# Mutating a minibinder against a bacterial PUA-like domain protein

The target was a bacterial rRNA small subunit methyltransferase F RNA-binding PUA-like domain-containing protein.

Target sequence: MLGYLLERFGIAPSNFNGYEMLETGKSWWLLRKSSHLERTSGFKVFACGMKAFQKVGQFIKPTTRLMQLFGREATRAVMEITGEELRSLAKGEGIPCNLQVENGYVLLRMYGRYDLGLGLLIGGRVQLQIRKTDLQQISIEP

Starting binder: MARRRRRRVRIKKTSPLFPEPPPVVQEFIVDVPDELGVSDEELEEIAADLLGALRDRIRRRRR

All structures and binding outcomes here were predicted by computation, and none was measured.

## Leucine 50 to glutamate, arginine 57 to isoleucine

After these two helix mutations, predicted affinity was far lower than for the starting baseline, and no reliable pose emerged. Leu50 had nestled among target Leu31, His36, Leu37 and Cys48, while Arg57 had formed a salt bridge with target Glu73. Burying a charge in that largely hydrophobic pocket was probably costly, though either mutation could have contributed.

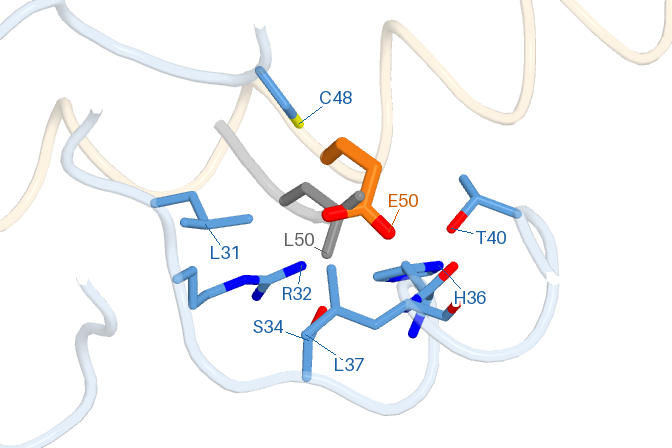
Leucine 50 to glutamate near target Leu31, His36, Leu37 and Cys48, with the old side chain gray, the new one orange and target residues blue. Dashes in these pictures mark polar contacts in a single prediction; the text counts only contacts that most of the models share.

## Aspartate 31 to glutamate

Following this mutation, the target was predicted to be bound about as well as by the baseline, which stayed. Both residues, in the binder's second strand, lay against target Phe46 and hydrogen-bonded to target Lys44 backbone to backbone, a pairing that should care little about one extra methylene.

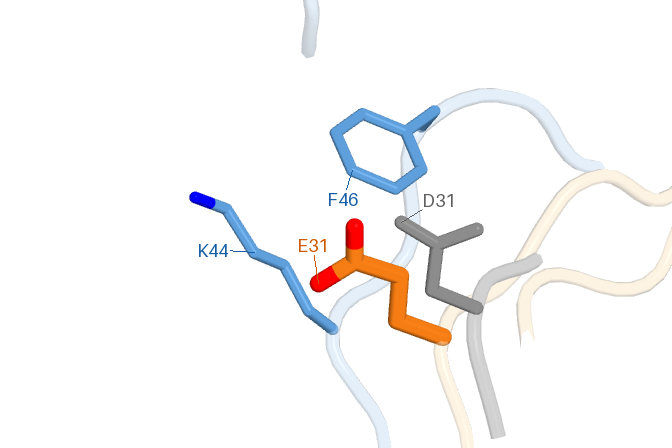
Aspartate 31 to glutamate beside target Lys44 and Phe46.

## Valine 24 to alanine, leucine 43 to tyrosine

This pair seemed to hurt predicted binding and was dropped. Val24, in the second strand, had touched target Met50 and Leu69, and Leu43, in the helix, had rested on target Phe43. Shrinking one may have left a gap, and enlarging the other may have caused crowding, but no trustworthy pose was available to check.

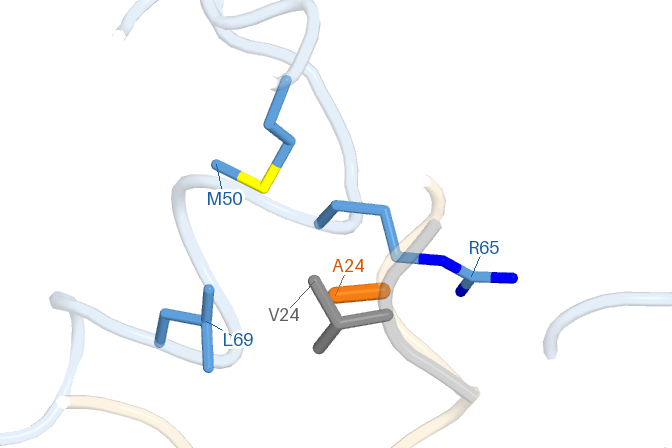
Valine 24 to alanine near target Met50, Arg65 and Leu69.

## Proline 33 to isoleucine, isoleucine 46 to histidine

After these mutations, computed affinity fell far below the baseline's, and the binder could not be placed with confidence. Pro33 had ended the second strand against target Phe43, and Ile46 had leaned from the helix onto target Arg39. Losing proline's rigidity or adding a polar ring could each have disturbed the fit.

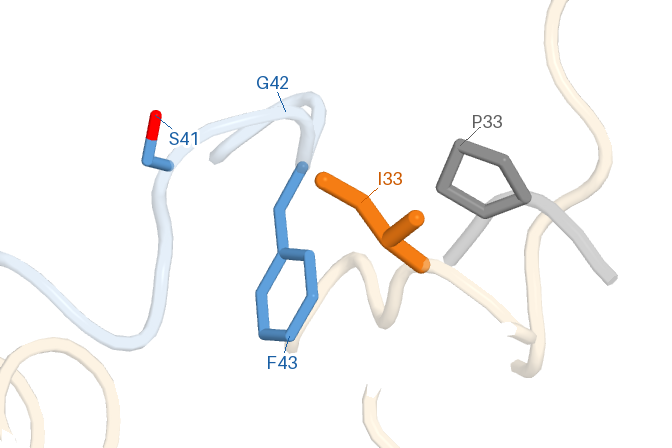
Proline 33 to isoleucine, laid onto the earlier pose, near target Gly42 and Phe43.

## Aspartate 49 to threonine, leucine 51 to glutamine

With these helix mutations, the model bound the target worse than the baseline did. Thr49 kept aspartate's contact with target His36 but lost its hydrogen bond to target Ser34. Gln51 gave up leucine's packing on target Gly49, and neighboring Leu50 lost a backbone hydrogen bond to target Arg32. The variant was set aside.

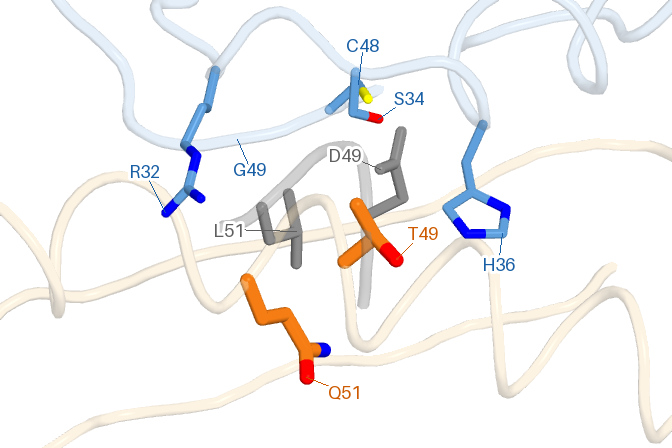
Aspartate 49 to threonine and leucine 51 to glutamine near target Ser34, His36 and Gly49.

## Proline 21 to asparagine, glutamate 27 to tyrosine

These two seemed to help predicted binding, and the variant became the baseline. Loop position 21 only grazed the target with either residue. In the second strand, Tyr27 kept the backbone hydrogen bond to target Gly49 and added packing against target Trp29. That aromatic pairing was the likelier source of the gain, though it was not tested alone.

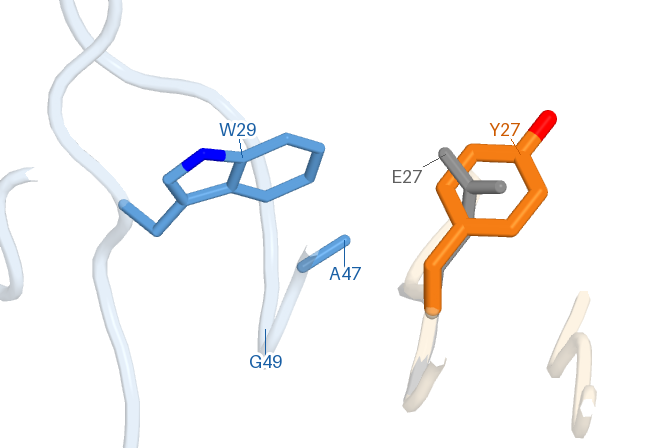
Glutamate 27 to tyrosine near target Trp29, Ala47 and Gly49.

## Proline 22 to tyrosine, glutamine 26 to tyrosine

After both tyrosines went in, predicted affinity was lower, so the baseline stood. In the loop, Tyr22 traded proline's contact with target Arg65 for target Gln68, Tyr114 and Asp115, while strand residue Tyr26 covered target Gly49 and Met50 as glutamine had. The broader contacts did not explain the decline; the loop may have needed proline's stiffness.

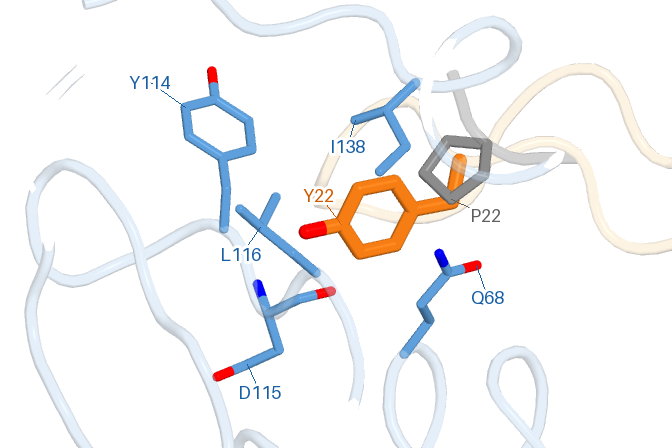
Proline 22 to tyrosine near target Gln68, Tyr114 and Asp115, with the old binder laid onto the new pose.

## Isoleucine 29 to valine, arginine 61 to proline

Following these mutations, the target was expected to be bound about equally well, and neither was kept. Val29, branched like isoleucine, preserved the strand's packing and backbone bonds with target Phe46 and Ala47. At the helix end, Pro61 lost a salt bridge to target Asp115 but removed a like charge near target Arg72, and binder Arg62 took over the hydrogen bond to target Arg113. These effects may have cancelled.

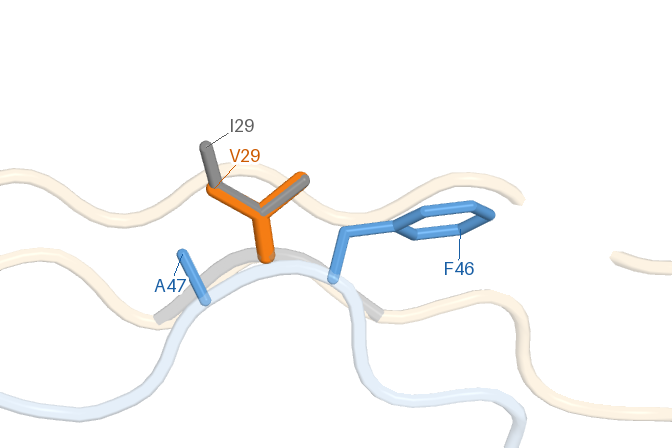
Isoleucine 29 to valine beside target Phe46 and Ala47.

## Valine 30 to lysine, glutamate 42 to leucine

This pair seemed to hurt predicted binding badly, leaving no dependable pose, and was discarded. Val30 had pointed from the strand at target Phe43 and Val45, whereas helix residue Glu42 had only brushed target Arg39. A lysine charge on that greasy patch was the more plausible cause.

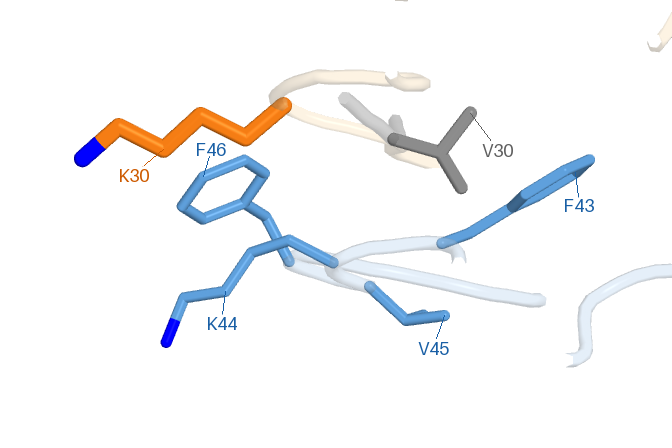
Valine 30 to lysine, laid onto the earlier pose, near target Phe43 and Val45.

## Glutamate 45 to arginine

After this charge reversal in the helix, computed affinity was about the same, and the baseline remained. Glu45 had formed a salt bridge with target Arg39, while Arg45 made no lasting contact. The bridge apparently contributed little, as is common where water competes for the charges.

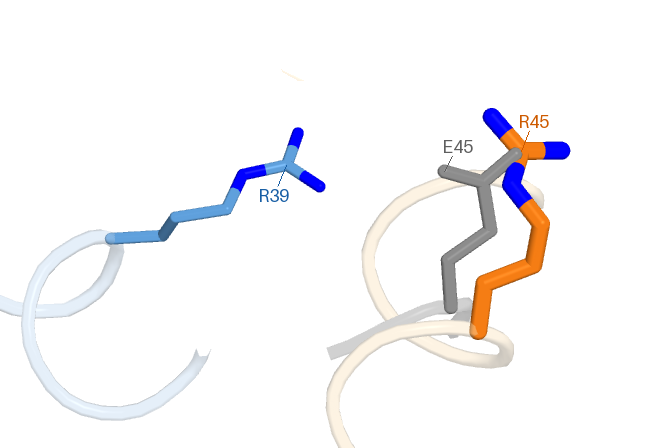
Glutamate 45 to arginine near target Arg39.

## Asparagine 21 to leucine

With this mutation, the target was predicted to be bound better, giving a new baseline. Asn21 had scarcely reached target Gln137, but Leu21 packed against target Ile138. Nearby, binder Phe18 gained contact with target Arg113, and binder Glu20 hydrogen-bonded to target Tyr114 and Ser139. A hydrophobic anchor seemed to settle the loop onto the target.

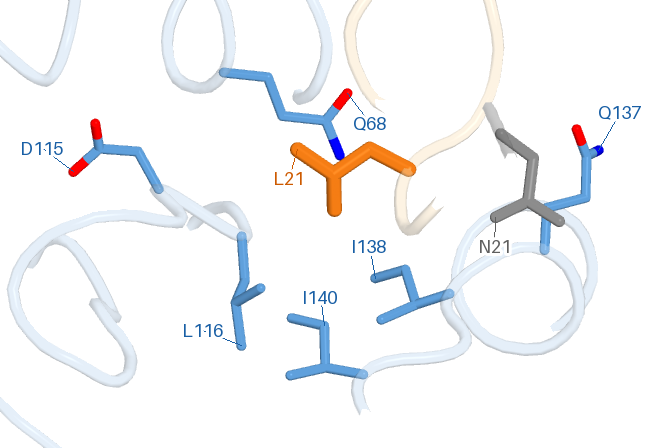
Asparagine 21 to leucine near target Gln137 and Ile138, with the old binder laid onto the new pose.

## Isoleucine 46 to threonine, aspartate 49 to threonine

These helix mutations looked neutral for predicted binding and were not carried forward. Thr46 largely withdrew from target Arg39, and Thr49 kept target His36 while losing aspartate's polar bonds to target Arg32 and Ser34. Those contacts seemed dispensable, casting suspicion on Gln51 for the earlier decline involving Thr49.

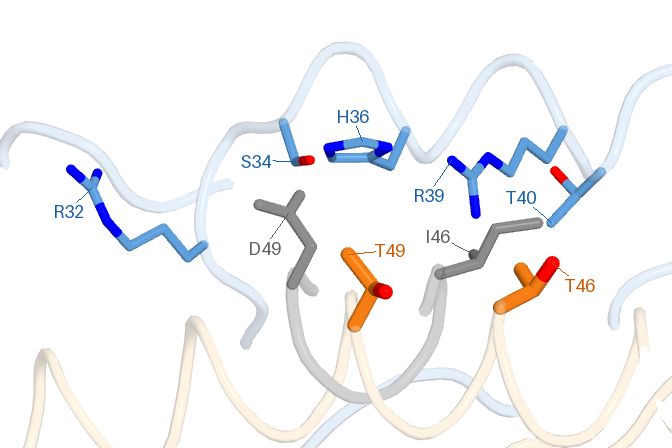
Isoleucine 46 to threonine and aspartate 49 to threonine near target Arg32, Ser34, His36 and Arg39.

## Proline 33 to valine, arginine 63 to lysine

After these mutations, predicted affinity was far lower, with no credible pose, and the baseline held. Pro33 had sat against target Gly42 and Phe43, while terminal Arg63 hardly met target Arg113. Both variants replacing Pro33 fared very poorly, suggesting that its ring shaped the strand's end, although each carried another mutation.

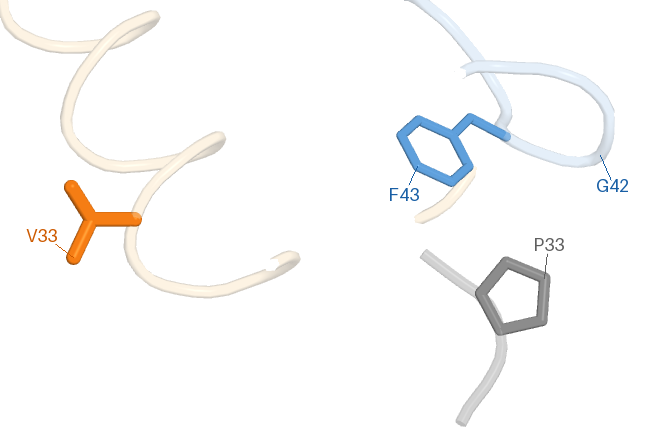
Proline 33 to valine, laid onto the earlier pose, beside target Gly42 and Phe43.

## Leucine 54 to isoleucine, arginine 57 to histidine

Following these helix mutations, the model bound the target better, and both joined the baseline. Ile54 kept target Tyr19 and Met50 but exchanged target Leu30 for Leu69. His57 stayed against target Leu69 and Phe70 without arginine's salt bridge to target Glu73, and binder Asp56 gained a bridge to target Arg32. The helix may have seated more snugly, but neither mutation could be credited alone.

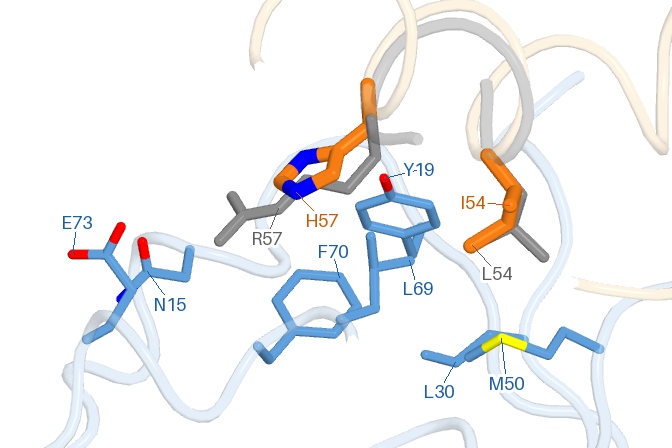
Leucine 54 to isoleucine and arginine 57 to histidine near target Tyr19, Met50, Leu69 and Phe70.

## Proline 19 to leucine, alanine 53 to glutamate

This pair seemed to hurt predicted binding severely and was dropped. In the helix, Glu53 lost alanine's close fit against target Tyr19 and Arg32, making just a backbone hydrogen bond to the latter. Leu19 lost proline's faint touch on target Ser139, and its loop neighbors shed packing with target Tyr114, Ile138 and Ile140. Either a crowded helix or a loosened loop could have been responsible.

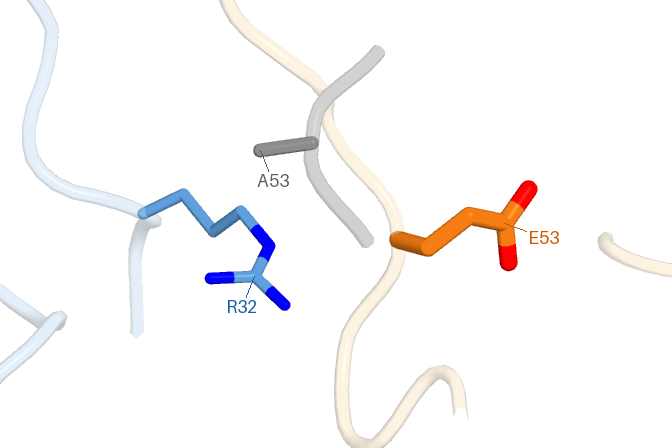
Alanine 53 to glutamate beside target Arg32, with the old binder laid onto the new pose.

## Glutamine 26 to histidine, leucine 43 to alanine

After these mutations, computed affinity was far below the baseline's, so neither was kept. His26 preserved the strand's contacts with target Gly49 and Met50. Ala43 no longer reached target Phe43 from the helix, and binder Pro33 lost it too, although binder Ile46 moved in. Weakened packing there was the likelier cause, but both variants altering Gln26 also declined.

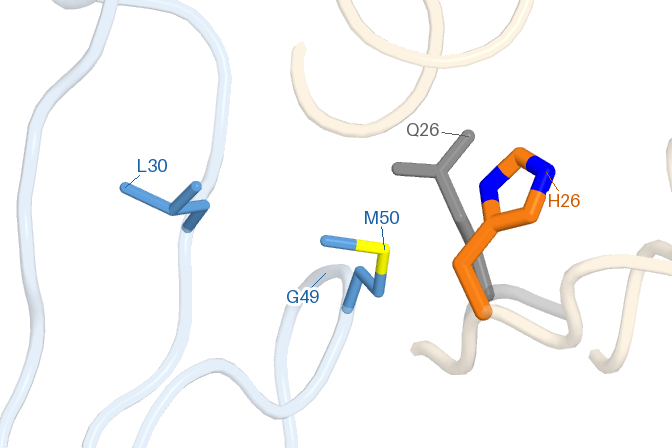
Glutamine 26 to histidine near target Gly49 and Met50.

## The resulting design

The best design carried Leu21, Tyr27, Ile54 and His57. It had a confidently modelled interface and was predicted to bind far better than the start.

Final binder: MARRRRRRVRIKKTSPLFPELPPVVQYFIVDVPDELGVSDEELEEIAADLLGAIRDHIRRRRR

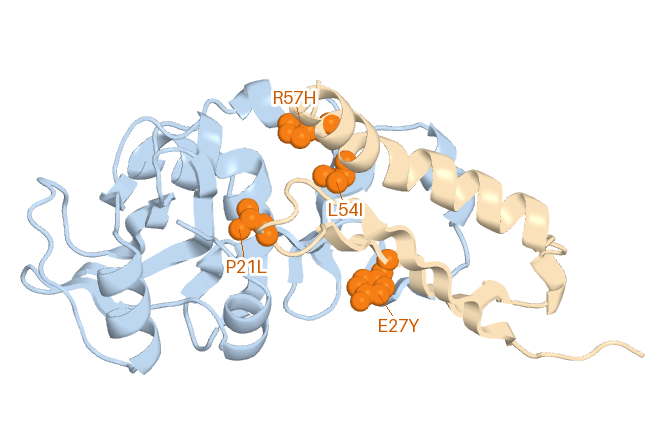
The final complex, with the target pale blue, the binder pale orange and side chains that differ from the start as orange spheres.

## What this target wants from a binder

The predictions favored a strand pairing with the backbone of target Lys44 to Gly49, tolerant of conservative swaps at binder positions 29 and 31, with an aromatic at 27 facing target Trp29. They favored enclosing target Phe43 with hydrophobic Val30, Pro33 and Leu43. Along the binder's helix, they preferred Leu50 in the pocket by target Leu31 and Leu37, nonpolar Leu51, small Ala53, and Ile54 with His57 against target Leu69. In the binder's loop, the best-isolated gain was a leucine at 21 reaching target Ile138.

Salt bridges from binder positions 45, 49 and 57 appeared expendable. The changes to avoid, inferred from paired mutations, were charges at 30, 50 or 53, resizing Val24 or Leu43, rings at 26, and replacing the prolines at 19, 22 or 33.